Scientist: How does a nanobody grip a surface that mixes exposed hydrophobic side chains with arginines and open loop backbone? That is the problem posed by this site on type-4 uracil-DNA glycosylase from a Candidatus Bathyarchaeota archaeon.

The target sequence is: MTEKLTKFKELNREIRGCRKCRLWLTRTHALPGEGNTSSKLILIAQAPGYTEDREGKMFIGPSGKKLDELFARVHIDREEIFMTNILRCMLPNYRRPRQDEINACTPYLDKEIELIHPKIIGTLGFVSARYIFKKYGIESELKFPYVCGKIFTVKDKKIIPLRHPAALLYNDSLQKEMIKNYGKLRKLLDSV

The starting nanobody, our first template, is: QVQLVESGGGLVQAGGSLRLSCAVSGRTSSIYAFGWFRQAPGKEREFVAGIKLKNGDKYVADSAKGRFTISRDNAKNSVYLQMDSLKPEDTALYYCAAVLKTSGNGGSRGNANIYWGQGTQVTVSS

The two are predicted to dock like this:
């Protein structure tokens, strides 16, 4: 077992047992990130949904189904990438996350990024984009949805904010735009 | 429907103790966690302590660690918060919460239902 895999095992144990914020009360499972720990691409979304919380698996609910449809259209396989969230625990009644919850949980994300050393970071939705823009000192105004699909270069990393796949649950007319922007993930993966 | 009634609050001097009780009634079979929250004037509601029913796991916030203990009595359908070494900073309205699973037939937005009591006032004087 490589040193990286050992560190991920330890990190994931910390996440699964986490008691650092109020979301502990309402979660069934705290969910570590999943996928290829040697990936050049990390996708970062907001938080697990109800289905994910109940089953203990990432992106298996309605939004995850939409994400898989996008991946099929742009030729991305889940097994080639790493997927994670800002928050590891479900938000009750799908309320917006609170800043103290984000502050408590994002050290886990920072460790995942450190261990993977990705070349490409894709953010799914506003909450993850806001955190990543702050983390990497991107001074561009975060105007959703206009920032979606723009590629920002910071040192040797590419950062691309994207609409969260949940948008397709509520507005089918976004499909062409989102396929175009998610296609940029494929192009970035091919160029590194 | 679940109903929660808190009791045991009151006025106590710093260093003192109080035991809060939460009587739980109604359709309790879907409850999987209980929590105590508090809200001081002008502040947001703060999570103080919690207990999971499946494995008995407990949580106590850092501000109350070592001073507060959560417990429950299944026979009496009650949840307790033992508060020791009370400080003026603990002054707040304390709420009991019960977390229920949705029916499992939820649509795309299945969620945990949280039921709240009316609260019991705890006032800690210097």
């Amino acid at each position: 077992m490589t040193e990286k895999l050992t560190k991920f095992k330890e990190l994931n144990r910390e996440i699964r047992g986490c008691r650092k914020c109020r979301l502990w009360l309402t979660r069934t499972h705290a969910l570590p990130g999943e996928g290829n720990t040697s990936s050049k691409l990390i996708l970062i979304a907001q938080a697990p949904g109800y289905t994910e919380d109940r089953e203990g698996k990432m992106f298996i609910g309605p939004s995850g189904k939409k994400l898989d449809e996008l991946f099929a259209r742009v030729h991305i396989d889940r097994e080639e990438i790493f997927m994670t969230n800002i928050l590891r625990c479900m938000l009750p009644n799908y309320r917006r996350p609170r800043q103290d919850e984000i502050n408590a949980c994002t050290p886990y994300l920072d460790k995942e990024i450190e261990l993977i050393h990705p070349k490409i970071i894709g953010t799914l939705g506003f909450v993850s984009a806001r955190y990543i823009f702050k983390k990497y000192g991107i001074e561009s105004e975060l105007k959703f949805p206009y920032v979606c699909g723009k590629i920002f270069t910071v040192k040797d990393k590419k950062i691309i904010p994207l609409r969260h796949p949940a948008a397709l649950l509520y507005n089918d007319s976004l499909q062409k735009e989102m396929i175009k922007n998610y296609g940029k993930l494929r192009k970035l993966l091919d160029s590194v | 429907q679940v109903q929660l009634v808190e009791s045991g609050g009151g006025l106590v001097q710093a260093g003192g103790s109080l035991r809060l009780s939460c009587a739980v009634s109604g359709r309790t079979s879907s409850i999987y966690a209980f929590g105590w929250f508090r809200q001081a004037p002008g502040k947001e509601r703060e999570f103080v302590a919690g207990i999971k029913l499946k494995n008995g796991d407990k949580y106590v916030a850092d501000s109350a660690k070592g001073r507060f203990t959560i417990s429950r009595d299944n026979a009496k359908n009650s949840v307790y918060l033992q508060m020791d070494s009370l400080k003026p900073e603990d002054t707040a309205l304390y709420y009991c919460a019960a977390v229920l699973k949705t029916s499992g037939n939820g649509g795309s937005r299945g969620n945990a239902n949280i039921y709240w009591g009316q609260g019991t006032q705890v006032t800690v004087s210097s």

Colleague: Every structure and outcome here comes from a computer prediction, with no assay behind it. Numbering runs sequentially along each chain, without an antibody scheme. Substitutions are always in the binder, and each mutant is compared with the template, the best design so far.

Scientist: Does Ile114Asn, in CDR3, bind more tightly than the template?

Colleague: No, predicted binding is far weaker, and the template stays. Ile114 rests against target Thr26 and Pro92, whereas the mutant has no reliable pose. A polar amide probably suits that nonpolar contact poorly.

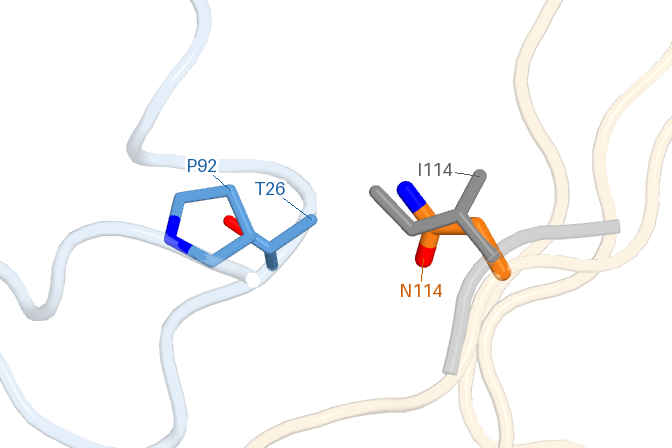
Ile114Asn beside target Thr26 and Pro92, with the old side chain gray, the new one orange and target residues blue. Here and below, any dashes link polar atoms that lie close in one sampled model; the text counts only contacts that most of the models share.

Scientist: Does Gly35Gln with Thr102Val retain less affinity?

Colleague: Yes, far less is predicted, so neither is kept. Gly35 in CDR1 grazes target Leu25, and Thr102 in CDR3 grazes target Tyr50. The mutant cannot be placed with confidence. Glutamine may crowd a space that glycine leaves open, but the substitutions are not separated.

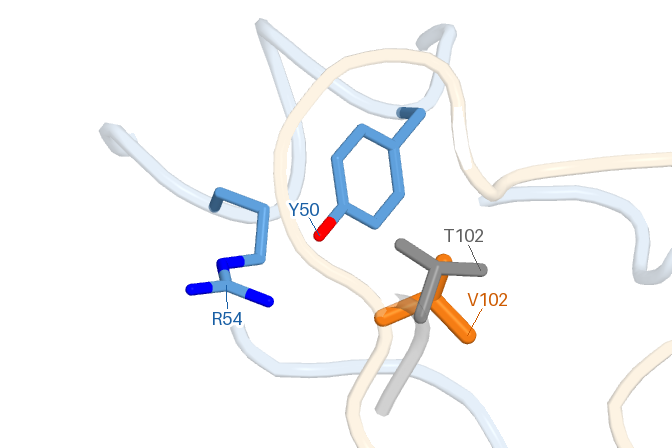
Thr102Val laid onto the earlier design's pose, near target Tyr50 and Arg54.

Scientist: Would Tyr59Met, in CDR2, count as affinity maturation?

Colleague: Yes, predicted affinity rises greatly, making this the template. Tyr59 lies against target Arg19 and Trp24; methionine keeps both and reaches Cys21, perhaps because a flexible chain fits better than a rigid ring. Elsewhere, binder Glu44 gains a salt bridge to target Arg98, and the binder's Thr102 backbone hydrogen-bonds to Tyr50.

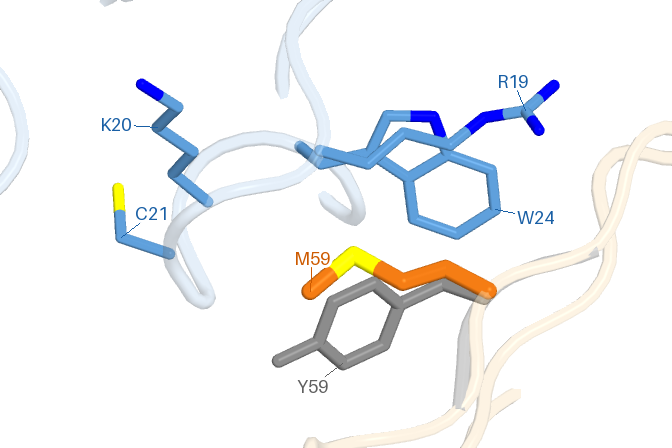
Tyr59Met with target Arg19, Lys20, Cys21 and Trp24.

Scientist: Asn111Ile with Ile114Leu in CDR3: good idea or bad?

Colleague: Good, as predicted affinity rises, and both enter the template. Ile111 gives up asparagine's packing and its hydrogen bonds to the target backbone at Leu91 and Asn93. Leu114, however, reaches target Pro92 as well as Thr26, where isoleucine now met only Thr26. Binder Tyr32 shifts from target Thr26 to Arg27, and binder Lys101 bonds to the Thr26 backbone. These gains may outweigh the losses, though neither substitution can be credited alone.

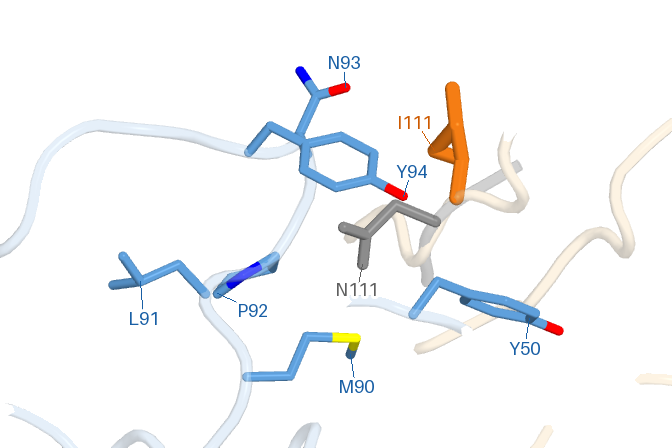
Asn111Ile with target Tyr50 and the stretch from Met90 to Tyr94.

Scientist: Do Met59Ile, Ile111Pro and Asn113His improve binding?

Colleague: No, they make predicted binding much worse and are discarded. Ile59 loses target Cys21, Pro111 settles against target Tyr94, and His113, like asparagine, only brushes target Asn93. Binder Ala33 also loses target Leu25. A shorter, branched residue at 59 or a proline constraining CDR3 could be responsible.

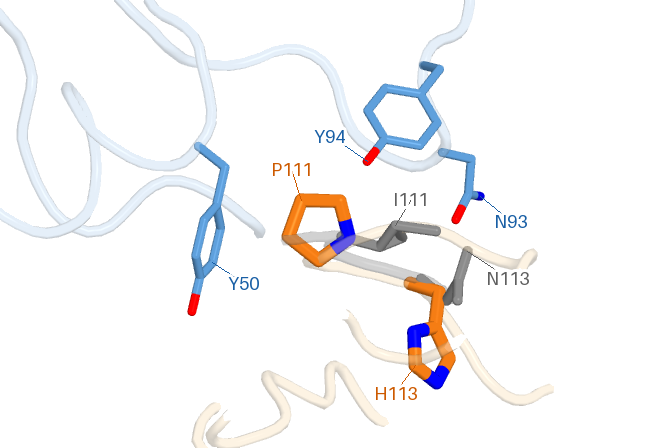
Ile111Pro and Asn113His near target Tyr50, Asn93 and Tyr94.

Scientist: Does Ala33Ser, in CDR1, bind more tightly?

Colleague: No, predicted binding is essentially unchanged, so alanine stays. Serine keeps alanine's contact with target Leu25 and adds a hydrogen bond to its backbone. That bond may only repay the cost of taking a hydroxyl out of water.

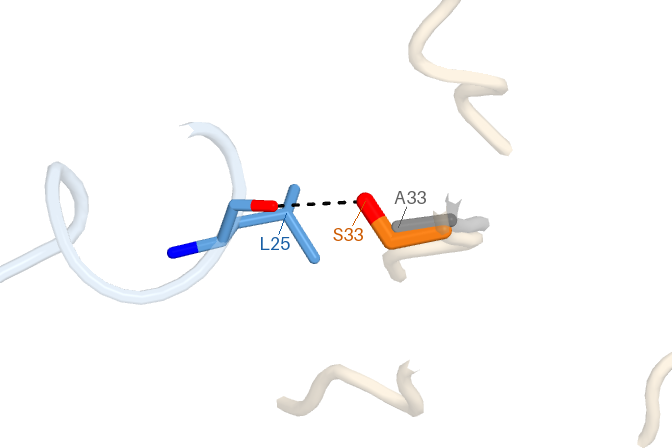
Ala33Ser beside target Leu25.

Scientist: Does the CDR3 mutant with Ser103Glu, Ile111Arg and Asn113Thr retain less affinity?

Colleague: No, it is predicted to hold more, and it becomes the template. Ser103 hardly reaches the target, while glutamate forms a salt bridge with Arg54 and both packs against and hydrogen-bonds to Tyr50. Thr113 turns a glancing contact with target Asn93 into packing and a hydrogen bond. Arg111 stays as peripheral as isoleucine. The charge pairing is a plausible contributor, but it is not isolated.

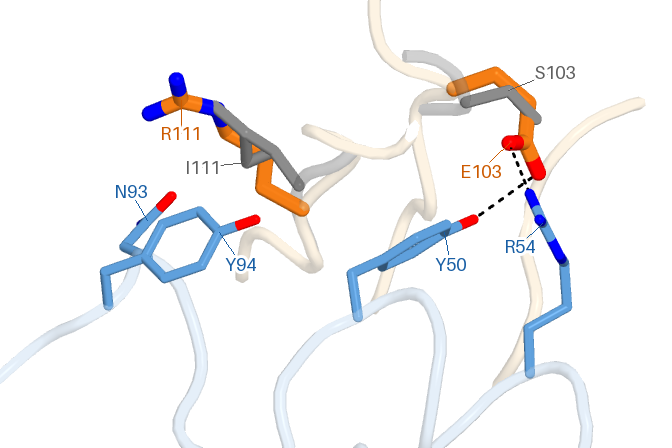
Ser103Glu and Ile111Arg with target Tyr50, Arg54, Asn93 and Tyr94.

Scientist: Would Lys58Thr, Met59Tyr and Lys101Arg mature affinity?

Colleague: No, they erode predicted affinity, and the template stands. Position 58 bonds to target Arg19 through its backbone either way. Arg101 keeps lysine's bonds to target Thr26, Thr28 and Asp53 and adds packing on Tyr50. Tyr59 loses target Cys21, making it the likeliest culprit, since the reverse substitution helped.

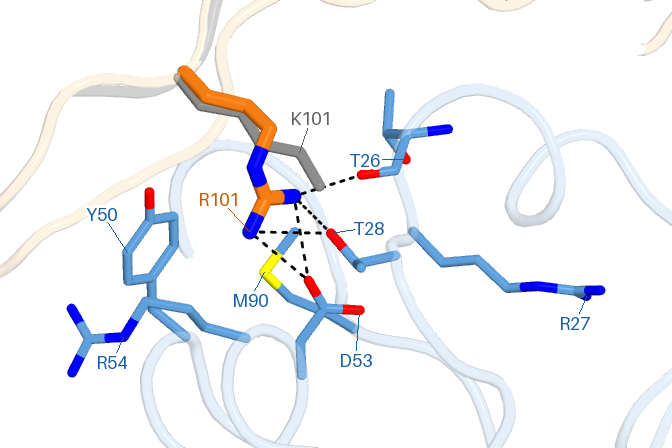
Lys101Arg among target Thr26, Arg27, Thr28, Tyr50, Asp53, Arg54 and Met90.

Scientist: Is Thr113Ile a good idea or a bad one?

Colleague: Neither, really. Predicted binding holds steady, and threonine stays. Isoleucine has no hydroxyl to bond with target Asn93 and only skims it. Either that bond is worth little or new contacts compensate: the binder's Thr102 backbone with target Tyr50, and its Ala112 with target Pro92.

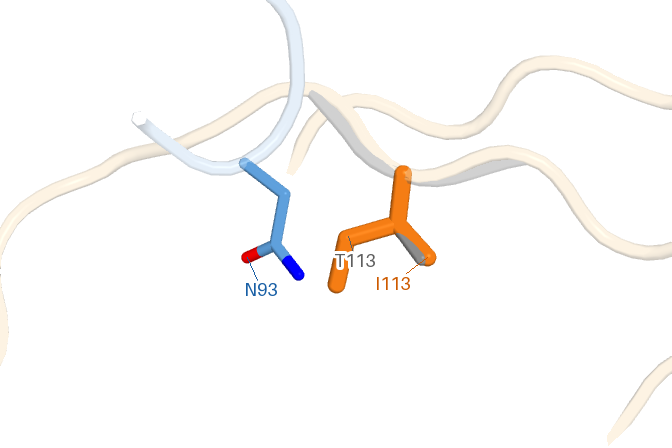
Thr113Ile beside target Asn93.

Scientist: Do Asn55Ser, Gly110Leu and Ala112Ile improve binding?

Colleague: No, predicted binding worsens, so none is kept. Position 55 in CDR2 has no lasting target contact either way. In CDR3, Leu110 trades glycine's backbone bond to target Tyr94 for packing on Tyr50 and Met90. Ile112 still bonds to target Asn93 and adds packing on Thr26, Met90 and Pro92. But binder Glu103 loses its hydrogen bond to Tyr50, suggesting that the added bulk disturbs existing contacts.

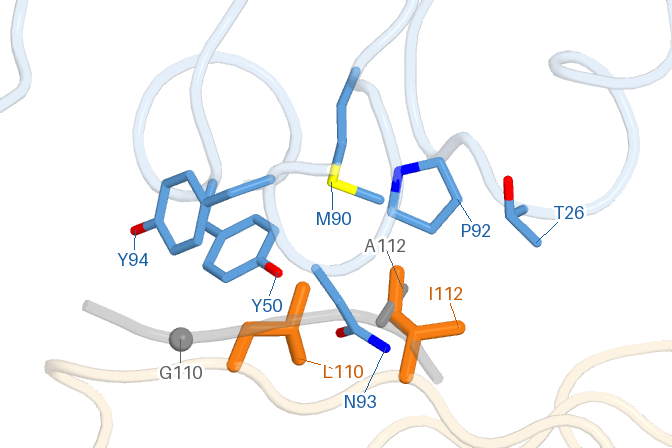
Ala112Ile and Gly110Leu with target Thr26, Tyr50, Met90, Pro92, Asn93 and Tyr94.

Scientist: Does a mutant with Lys58Phe, Lys101Ile and Thr113Gln bind more tightly?

Colleague: No, predicted binding is weaker, and the template is unchanged. Phe58 and Gln113 preserve the contacts with target Arg19 and Asn93. Ile101 packs on target Tyr50 but cannot replace lysine's salt bridge to Asp53 or its hydrogen bonds to Thr26 and Thr28. Binder Glu103 also lets go of Tyr50 and Arg54. Losing this polar network probably explains the drop.

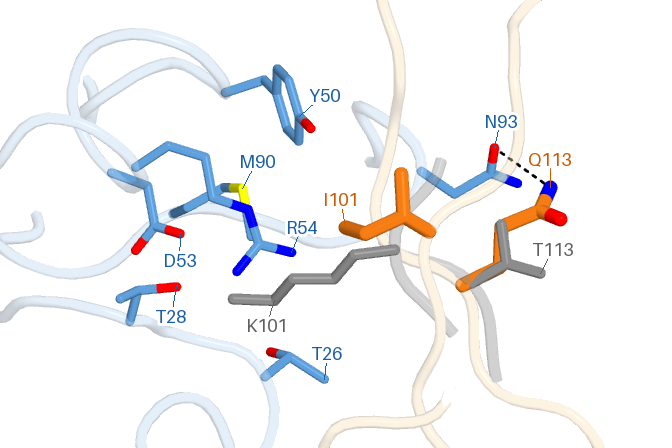
Lys101Ile and Thr113Gln with target Thr26, Thr28, Tyr50, Asp53, Arg54, Met90 and Asn93.

Scientist: Does Arg109His, in CDR3, retain less affinity?

Colleague: No, it is predicted to retain about the same, and arginine stays. Arginine just brushes target Tyr94, while histidine packs against it and Pro62. That extra contact apparently adds little.

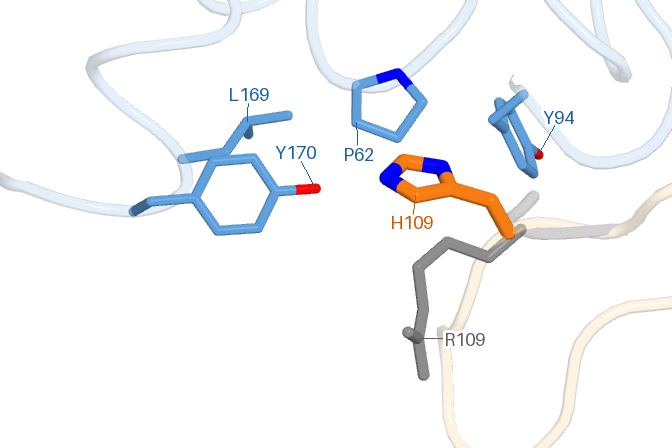
Arg109His with target Pro62, Tyr94, Leu169 and Tyr170.

Scientist: Would Lys101Arg alone mature affinity?

Colleague: No, predicted affinity stays flat, so lysine remains. Arginine preserves the positive charge facing target Asp53 and the bonds to Thr26 and Thr28, with no evident benefit from touching Tyr50. This points to positions 58 and 59 for the earlier loss in the mutant containing Arg101.

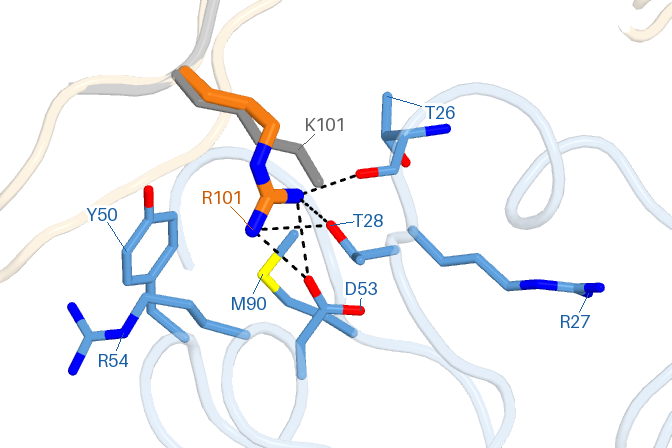
Lys101Arg among target Thr26, Arg27, Thr28, Tyr50, Asp53, Arg54 and Met90.

Scientist: What about Met59Tyr with Gly110Leu and Ala112Ile, good or bad?

Colleague: Bad; predicted binding drops sharply, and the template holds. Tyr59 again misses target Cys21. Leu110 and Ile112 add packing around target Met90 as before, but the backbone bond to Tyr94 goes, and binder Glu103 loses its salt bridge to Arg54. The penalties in CDR2 and CDR3 may be adding up.

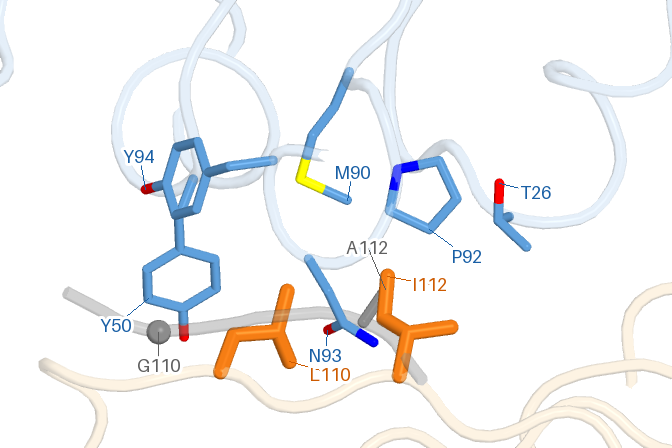
Ala112Ile and Gly110Leu with target Thr26, Tyr50, Met90, Pro92, Asn93 and Tyr94.

Scientist: Do Tyr32Phe, Phe34Met and Asp57Ser improve binding?

Colleague: No, the prediction is roughly neutral, and they are not adopted. In CDR1, Phe32 loses the hydrogen bond to the target's Arg27 backbone but packs along Thr26 to Thr28, while position 34 still only grazes Leu25. In CDR2, Ser57 gives up the salt bridge to target Arg19 and packing on Trp24. Those contacts may be dispensable, or the broader packing at 32 may offset them.

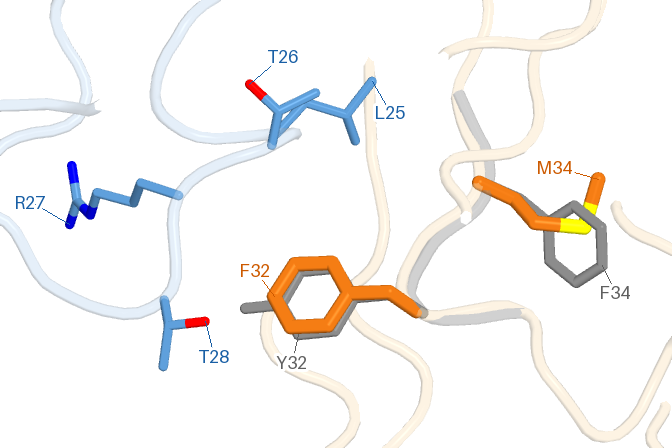
Tyr32Phe and Phe34Met with target Leu25, Thr26, Arg27 and Thr28.

Scientist: Does Gly110Ile bind more tightly?

Colleague: No, predicted binding is weaker, so glycine stays. Isoleucine keeps the backbone bond to target Tyr94 and presses against Tyr50 and Arg54. Meanwhile binder Glu103 loses Tyr50, and binder Thr113 loses its hydrogen bond to Asn93. This single substitution suggests that bulk at 110 competes with Glu103, which also fits both Leu110 mutants.

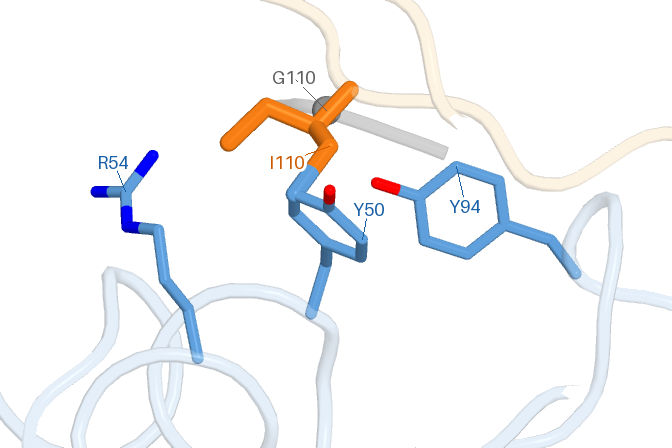
Gly110Ile with target Tyr50, Arg54 and Tyr94.

Scientist: Does Ser108Gln, in CDR3, retain less affinity?

Colleague: No, about the same is predicted, and serine stays. Neither side chain makes a stable contact with the target, so exchanging one polar group for another probably matters little.

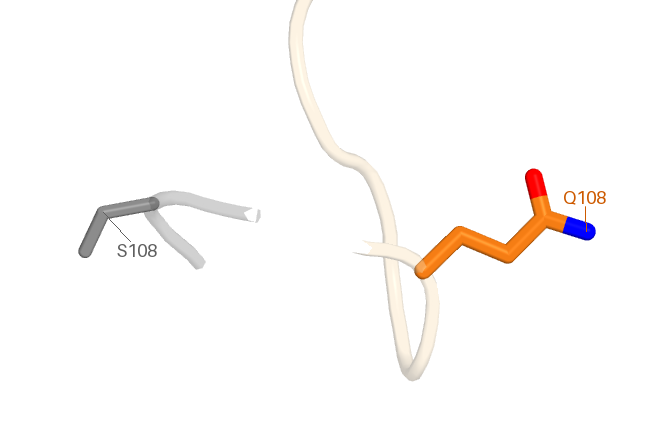
Ser108Gln with the old binder laid onto the new pose and no target residue close enough to draw.

Scientist: Would Thr102Val with Leu114Tyr mature affinity?

Colleague: No, predicted affinity is level, and the template stays. Val102, like threonine, only skims target Tyr50. Tyr114 keeps target Thr26 and Pro92 and reaches Leu25, while binder Thr113 loses its packing on Asn93. Position 114 seems to accept a ring. Valine being tolerated here also casts suspicion on Gly35Gln in the earlier pair, although the template differed.

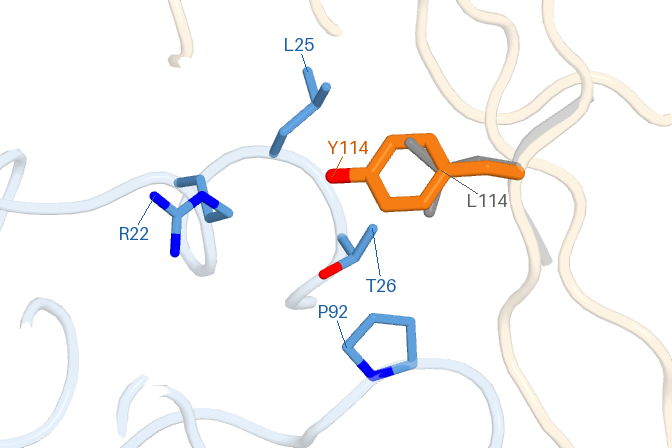
Leu114Tyr with target Arg22, Leu25, Thr26 and Pro92.

Scientist: Which design is best overall?

Colleague: The template carrying Tyr59Met, Ser103Glu, Asn111Arg, Asn113Thr and Ile114Leu. It is predicted to bind far better than the start, with a confidently modelled interface.

Its sequence is: QVQLVESGGGLVQAGGSLRLSCAVSGRTSSIYAFGWFRQAPGKEREFVAGIKLKNGDKMVADSAKGRFTISRDNAKNSVYLQMDSLKPEDTALYYCAAVLKTEGNGGSRGRATLYWGQGTQVTVSS

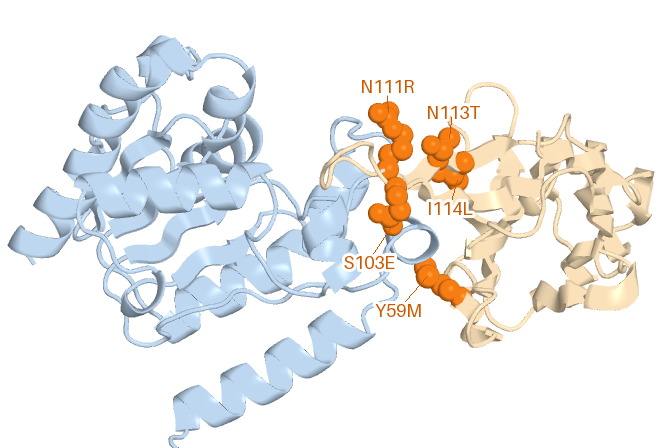
The whole final complex, with the target pale blue, the binder pale orange and side chains that differ from the start as orange spheres.

Scientist: So what does this target want from a binder?

Colleague: The predictions favor a nonpolar center with well-placed charges around it. Binder Ala33, Phe37, Phe47 and Val99 surround target Leu25, and Lys52 bonds to the nearby target backbone, though of these only position 33 is varied. Methionine at 59, against target Arg19, Cys21 and Trp24, gives the clearest single gain. Position 114 suits a sizeable side chain that packs on target Thr26 and Pro92, such as leucine or tyrosine.

They also favor lysine or arginine at 101, facing target Asp53, and glutamate at 103, facing target Tyr50 and Arg54. Small residues at 110 and 112 leave the CDR3 backbone to bond with target Tyr94 and Asn93, while 108, 109 and 113 tolerate some change.

They argue against asparagine at 114, tyrosine at 59 and bulk at 110. Less certainly, they disfavor glutamine at 35, isoleucine at 59 and losing the charge at 101. Added packing is a poor trade here when it displaces the polar contacts already in place.